User: The target is a YbhB/YbcL family Raf kinase inhibitor-like protein from Massilia horti, and the binder is a nanobody.

Target sequence: MKLAVHSASFTTESILNPRYTGYGDNLSPALSWSPVPGARSYAIIVEDPDARAASPRVHWLMWNIPAQVTSLPEGVPRQARLRNPPGALQGKNSRGSIGYAGPQPPVGSPPHHYHFQVFALNALLILPGGSDREQLLDAMKGHVLAKGYLIGQFAQR

Starting nanobody: QVQLVESGGGLVQAGGSLRLSCTASGRTFSTLDMAWFRQAPGKERDRVSAIYPSGGETWYHDSVKGRFTISRDNAKNTVYLQMNSLKPEDTAVYYCAAIVLDEDSIPFIKFYWGQGTQVTVSS

Folding the sequences together gives this model.
């Protein structure tokens, strides 16, 4: 089942403003998504499949976004536990820090594609803040009701 | 689901050439992001080159730039890696990969792998 994902910060396949990247202000972009009947929470996974590693590079992990919350503003604080949305948690990105790590592809490379993925879940996850990608995926297993994505591109010249 | 079959590996003298091939099945090939990875003994698997469906844009690791060329033939569902001016440090198992958006995958992105083909470059 699919859910629609949008951003006030960028449109699908567009080039991200540097403010949302590691070459600029490192701010998370705004996201919004369609509500899903029966959802108990939402999770976000932002990944770059174009990096050199044999698995996608993780730029953002977030979960336990309350079911009544279907949007996030720009600049979500880089903390394991958030006050707003209440109860929401963030995980460890591929740079080893908590929360959003903006695109920082090698200078002169072709644009990388950053997949902003949103998942509607039928449960709140029992998973501490600071958990990594594999721990989040394991906790999500069997709980996904719907999913969608939005792709932003970035290259540093 | 994507199945990938590599061929073309072998033993070659330094300065020589090899061409690797990888045939894909199970999805529309022309929409797949295709890549070659390699894994030398004691090292992690690392991306060597990639070719994207839109416009055929390519990427190369700095260590192979100018020596290796990736290409695709959509009519044959095949991606190639032409390896010229081979060096002993190019010795590795080479893997073909398809990187896809898979609606059944969680998360959406899934890497599919071939079995690998050995390339050995002797001095």
């Amino acid at each position: 089942m699919k859910l629609a994902v949008h951003s006030a910060s960028f449109t699908t396949e567009s080039i991200l403003n540097p403010r949302y990247t590691g070459y600029g202000d490192n701010l998370s972009p705004a996201l919004s998504w369609s509500p899903v009947p029966g959802a108990r929470s939402y999770a976000i996974i932002v990944e770059d499949p174009d990096a050199r590693a044999a698995s996608p590079r993780v730029h953002w992990l977030m979960w336990n976004i309350p079911a009544q919350v279907t949007s996030l503003p720009e600049g979500v604080p880089r903390q394991a536990r958030l006050r707003n949305p209440p109860g929401a948690l963030q995980g460890k990105n591929s740079r080893g820090s908590i929360g959003y790590a903006g695109p920082q592809p090698p200078v002169g490379s072709p644009p990388h594609h950053y997949h902003f993925q949103v998942f509607a879940l039928n449960a709140l996850l029992i998973l501490p803040g600071g958990s990594d990608r594999e721990q989040l995926l394991d906790a999500m297993k069997g709980h996904v009701l719907a999913k969608g994505y939005l792709i932003g591109q970035f290259a540093q010249r | 689901q994507v199945q990938l079959v590599e061929s073309g590996g072998g033993l070659v003298q330094a300065g020589g050439s090899l061409r690797l091939s990888c045939t894909a099945s199970g999805r529309t090939f022309s929409t797949l992001d295709m890549a070659w990875f390699r894994q030398a003994p004691g090292k992690e698997r690392d991306r060597v080159s990639a070719i994207y469906p839109s416009g055929g844009e390519t990427w190369y690791h700095d260590s192979v730039k100018g020596r290796f060329t990736i290409s695709r033939d959509n009519a044959k569902n095949t991606v190639y890696l032409q390896m010229n001016s081979l060096k002993p440090e190019d010795t590795a198992v080479y893997y073909c990969a398809a990187i896809v958006l898979d609606e059944d995958s969680i998360p959406f992105i899934k890497f599919y792998w071939g079995q690998g083909t050995q390339v050995t470059v002797s001095s």

How does the starting design sit on the target?

Advisor: All structures and outcomes here are computational predictions, not assay results. Numbering runs sequentially along each chain, without an antibody scheme.

The binder's CDR3 lies across the target's strands, with F108 against Q117, K147, G148 and Y149. Binder I109 and F111 meet the target loop running from P49 to P56, which framework residues F37, R45, R47, H61 and W113 also touch. In CDR2, E57 and W59 rest on target P110.

User: Is the binder mutation I106T beneficial, detrimental or neutral?

Advisor: Detrimental, by prediction. In CDR3, I106 packs against target V144, and with the smaller, polar threonine the design has no reliable pose. Losing that hydrophobic contact may be costly in this sequence, though the cause is uncertain. The starting design remains the parent sequence.

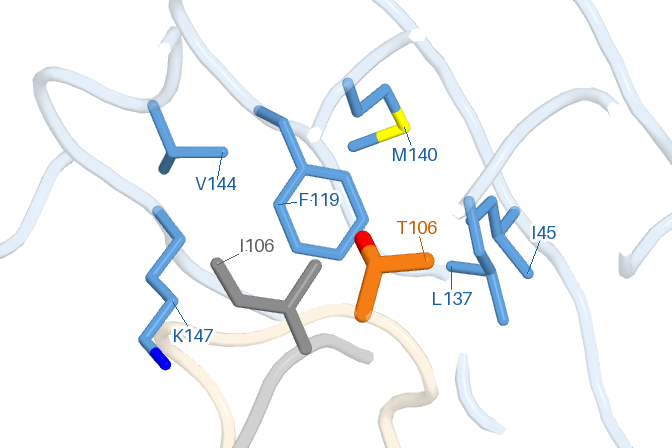
I106T is overlaid on the earlier design's pose near target F119, V144 and K147, with the old side chain gray, the new one orange and target residues blue. Dashes in these pictures mark polar contacts in a single prediction; only those that persist from model to model count as bonds in the text.

User: Is Y52R likely to gain or lose affinity?

Advisor: It is predicted to gain affinity. The binder's Y52, in CDR2, only grazes target D50. Arginine forms a salt bridge with that aspartate and a hydrogen bond to target H113. A long, positively charged side chain seems to suit this acidic spot, where tyrosine offers no complementary charge. Y52R joins the parent sequence.

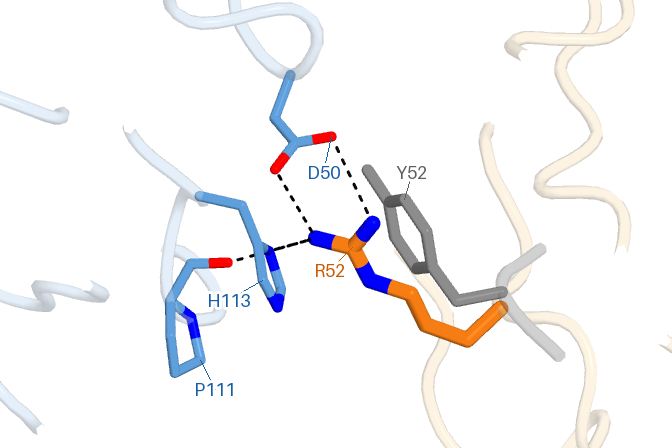
Y52R is shown with target D50, P111 and H113.

User: With Y52R in place, does I106T make a weaker or stronger partner?

Advisor: Much stronger, the predictions suggest. Where isoleucine packs against target V144, threonine now touches F119 and hydrogen bonds to K147. Its methyl group and hydroxyl suit a site with both nonpolar and polar partners.

The same mutation fares worse without Y52R, so its value depends on the surrounding sequence. Perhaps the arginine anchors the binder well enough for threonine to make these contacts. The parent sequence now carries Y52R and I106T.

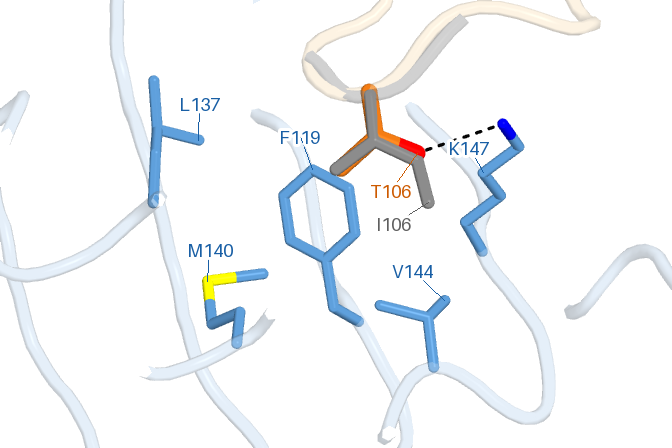
I106T is shown with target F119, L137, M140, V144 and K147.

User: Should F108P bind worse than the parent sequence?

Advisor: Yes, far worse in the prediction. Binder F108 lies against target Q117, K147, G148 and Y149, and its backbone hydrogen bonds to Q117. The proline design has no dependable placement. Proline removes the broad aromatic ring, restricts the backbone and lacks an amide hydrogen, any of which could disrupt this part of CDR3. F108 stays.

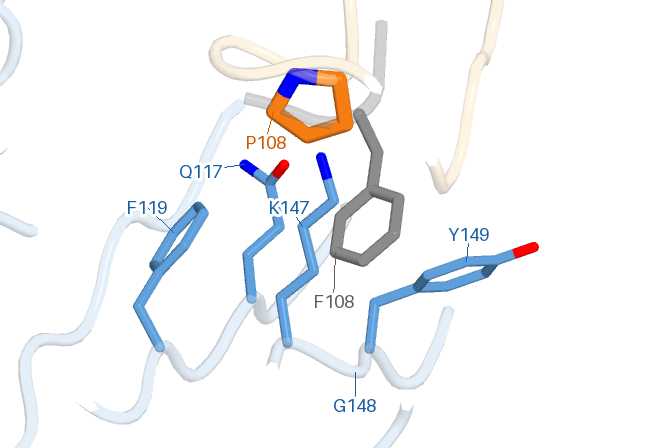
F108P is shown with target Q117, F119, K147, G148 and Y149.

User: Is D104Y expected to keep, gain or lose binding?

Advisor: It is expected to lose a great deal. Binder D104 makes a backbone hydrogen bond to target K147, and with tyrosine no convincing complex emerges. Tyrosine could in principle make the same bond, so the contact alone does not explain the loss. The small, acidic side chain may help shape CDR3, and it is retained.

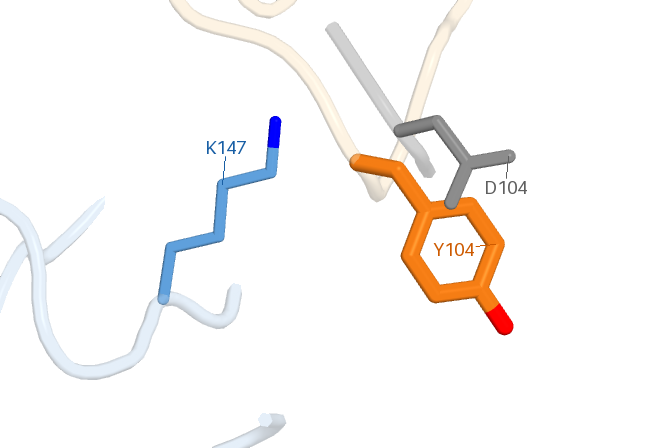
D104Y is shown with target K147.

User: Does P53A raise, lower or preserve binding?

Advisor: It lowers predicted binding sharply. Binder P53 has no persistent contact with the target, yet the alanine design finds no reliable pose. Any explanation is indirect: the rigid proline may hold CDR2 in a shape that aims the neighboring binder R52 at target D50. The parent sequence keeps P53.

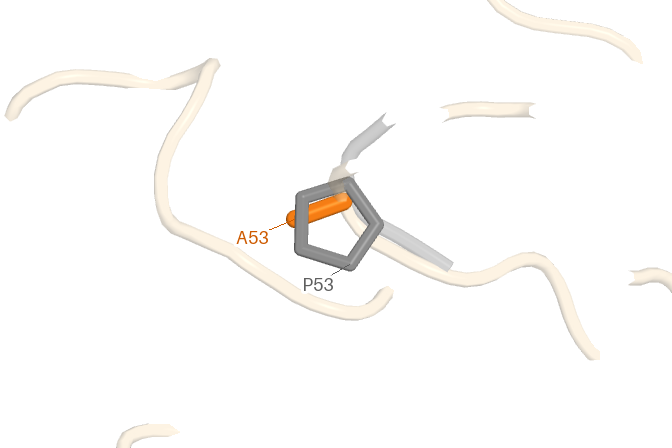
P53A is overlaid on the earlier design's pose, with no target residue close enough to be drawn.

User: Which label fits I99L: beneficial, detrimental or neutral?

Advisor: Strongly detrimental, as computed. Binder I99, in CDR3, only brushes target P49, and the leucine design cannot be placed with confidence. So light a contact hardly accounts for the result. Isoleucine branches closer to the backbone than leucine does, which might matter for supporting the loop. The mutation is dropped.

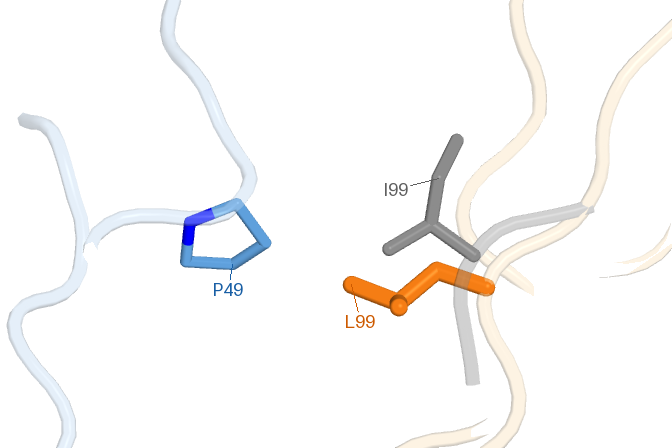
I99L is overlaid on the earlier design's pose beside target P49.

User: Would I109Y gain or lose affinity?

Advisor: It is predicted to lose much of its affinity. Binder I109 fits against target P49, P56 and H115, while tyrosine leaves the pose unresolved. The two prolines and the histidine ring offer a surface that seems matched to isoleucine's shape, and a longer, flat side chain may not fit it. I109 stays.

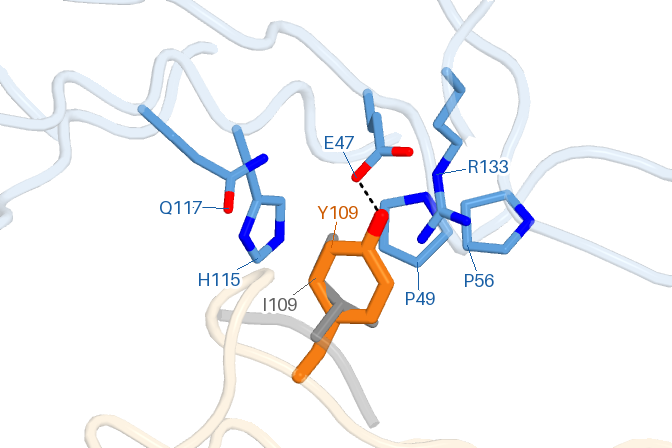
I109Y is shown with target E47, P49, P56, H115, Q117 and R133.

User: Is the design with binder R52L a weaker or stronger partner?

Advisor: Far weaker, according to the prediction. In the parent sequence, this arginine forms a salt bridge with target D50 and hydrogen bonds to H113 and the backbone of P111. Leucine's side chain can do none of this, and the design has no trustworthy pose. Since tyrosine also does worse than arginine here, charge and polar reach probably matter more than bulk. Arginine is kept.

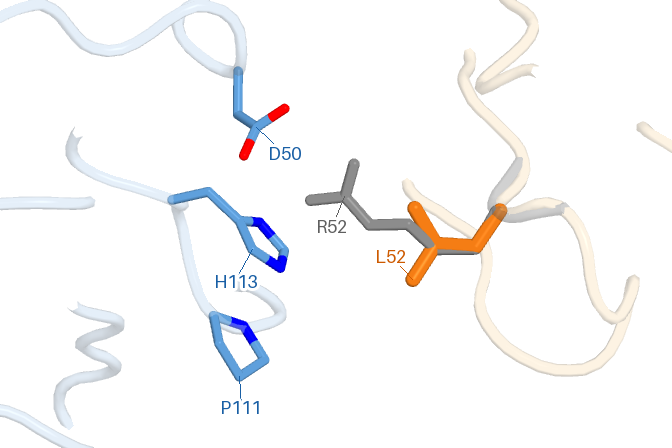
R52L is overlaid on the earlier design's pose near target D50, P111 and H113.

User: Should L101W bind worse than the parent sequence?

Advisor: Yes, it is modelled as binding much worse. At this CDR3 position, leucine and tryptophan both pack against target Y149. Elsewhere, however, binder F37 loses its contact with target A53, and binder E57 loses its contact with target P110. The large indole ring may shift how the whole nanobody sits. L101 remains.

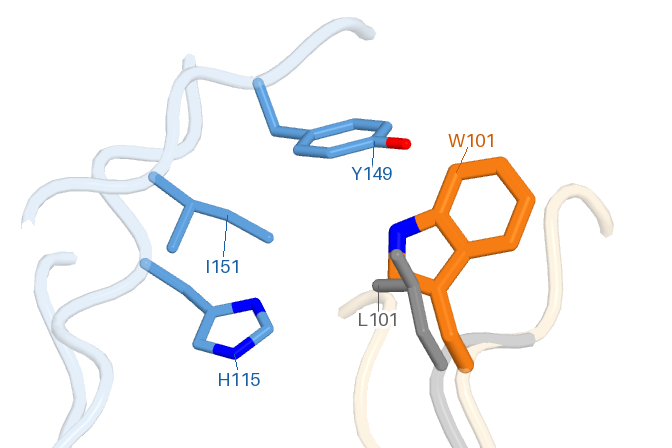
L101W is shown with target H115, Y149 and I151.

User: Does E57I keep, gain or lose binding?

Advisor: It is expected to lose binding by a wide margin. Both the binder's glutamate and the replacement isoleucine rest on target P110, so the contacts do not explain the difference. Putting a more hydrophobic residue beside a proline is evidently no guarantee of a better design. E57 stays in CDR2.

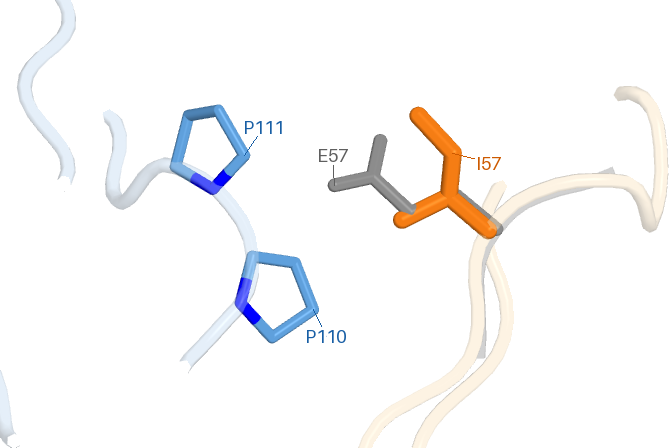
E57I is shown with target P110 and P111.

User: Does F111M raise, lower or preserve binding?

Advisor: It lowers computed binding greatly. Binder F111, in CDR3, covers P49, A54, S55 and P56 of the target loop, and the methionine design has no settled pose. Aromatic rings pack well against prolines, and a narrow, flexible chain probably cannot cover the same surface. The parent sequence retains F111.

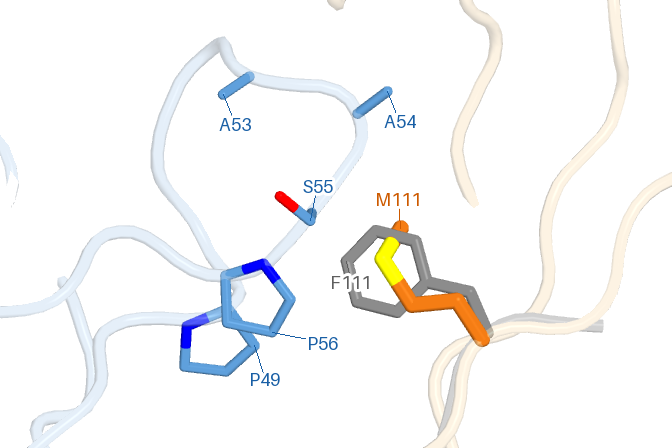
F111M is shown with target P49, A53, A54, S55 and P56.

User: Would you label L101M beneficial, detrimental or neutral?

Advisor: Detrimental in the prediction, though less so than L101W. Methionine keeps leucine's contact with target Y149 and also reaches target H115, but the added contact brings no net gain. Taken together, the two mutations suggest that compact leucine fits better than a longer or bulkier side chain. L101 is kept.

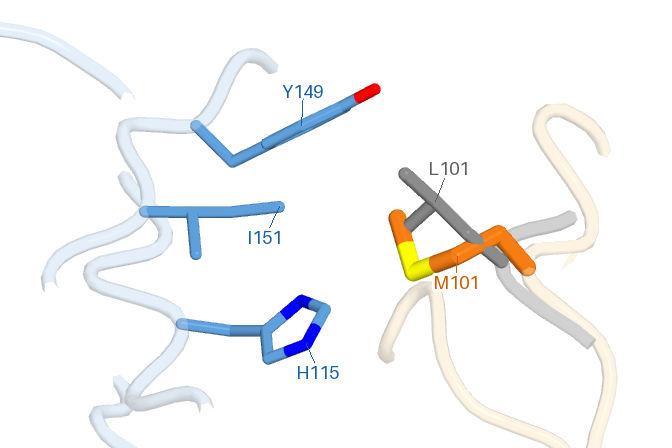
L101M is shown with target H115, Y149 and I151.

User: Is I109L likely to gain or lose affinity?

Advisor: A large loss is predicted. Isoleucine packs against target P49, P56 and H115, whereas leucine gives no credible pose despite having the same size and similar hydrophobicity. Alongside I109Y, this suggests that the position depends on isoleucine's particular shape, either for packing or for holding CDR3 in place. The parent sequence is unchanged.

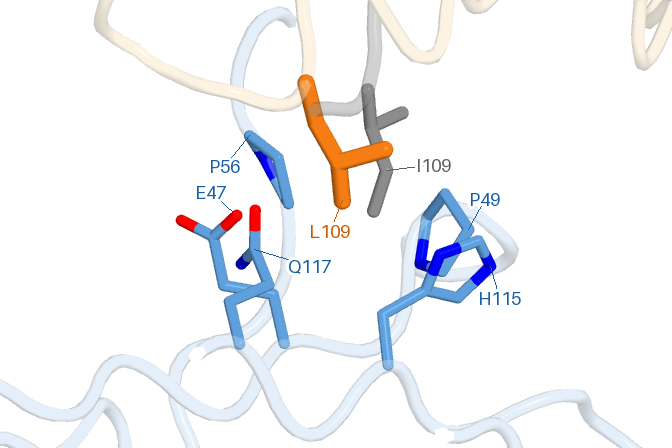
I109L is shown with target E47, P49, P56, H115 and Q117.

User: Does S105T make a weaker or stronger partner?

Advisor: A much weaker one, as modelled. Serine and threonine both make a backbone hydrogen bond to target K147, but with threonine the neighboring binder D104 loses its own backbone bond to that residue. The extra methyl group may crowd this stretch of CDR3. S105 stays.

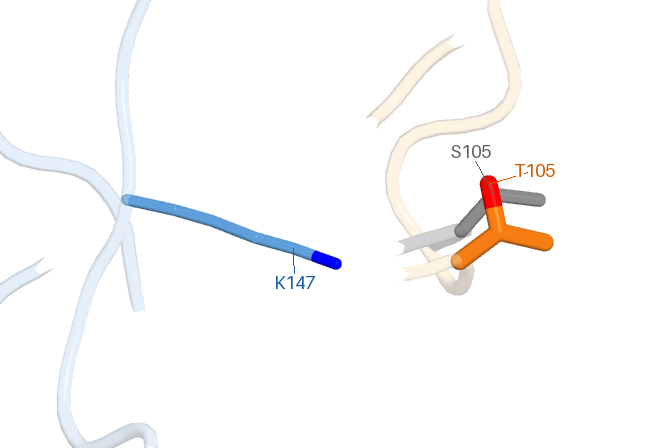
S105T is shown with target K147.

User: Should S105L bind worse than the parent sequence?

Advisor: Yes, it is predicted to bind far worse. Leucine preserves serine's backbone hydrogen bond to target K147, so the contacts leave the loss unexplained. Both replacements are larger than serine, which suggests that this position needs a small side chain. The mutation is not carried forward.

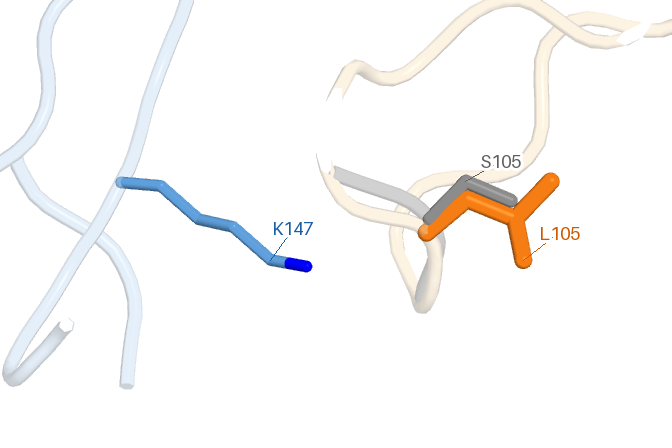
S105L is shown with target K147.

User: Which design is best overall?

Advisor: The one carrying Y52R and I106T. Its predicted binding is far better than that of the starting design, although confidence in the modelled interface is only moderate.

Final nanobody: QVQLVESGGGLVQAGGSLRLSCTASGRTFSTLDMAWFRQAPGKERDRVSAIRPSGGETWYHDSVKGRFTISRDNAKNTVYLQMNSLKPEDTAVYYCAAIVLDEDSTPFIKFYWGQGTQVTVSS

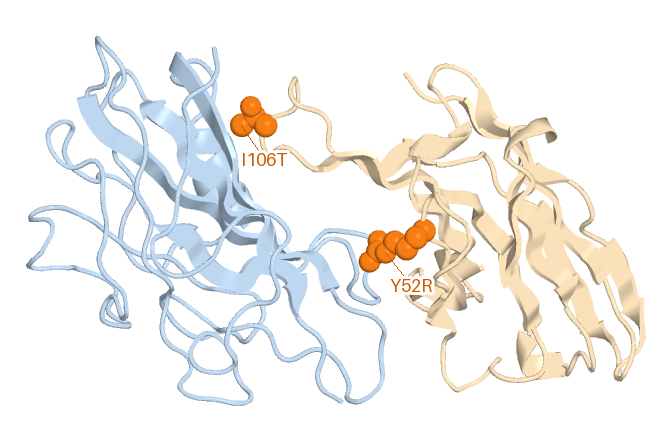
The whole final complex is shown with the target pale blue, the binder pale orange and the side chains that differ from the start as orange spheres.

User: What does this target want from a binder?

Advisor: The predictions favor a long, positive side chain at binder position 52, pairing with target D50 and hydrogen bonding to H113 and P111. With that arginine present, they favor a small, polar threonine at 106, beside target F119 and K147.

CDR3 carries much of the interface. The preferred residues are aromatic F108 on the target's strands, branched I109 and aromatic F111 against its proline-containing loop, and compact L101 on target Y149. Acidic D104 and small S105 are favored where the binder's backbone bonds to target K147. Binder E103 forms a salt bridge with target K2, and the framework grips the target loop around R52 and A54, though no mutation tests those contacts.

The predictions argue against extra bulk at binder positions 101, 104, 105 and 109, against replacing the aromatic rings with proline at 108 or methionine at 111, and against the hydrophobic swaps R52L and E57I. They also favor leaving P53 and I99 alone despite their minimal contact with the target. Even leucine for isoleucine is poorly tolerated at 99 and 109, so side-chain shape appears to matter as much as chemical class.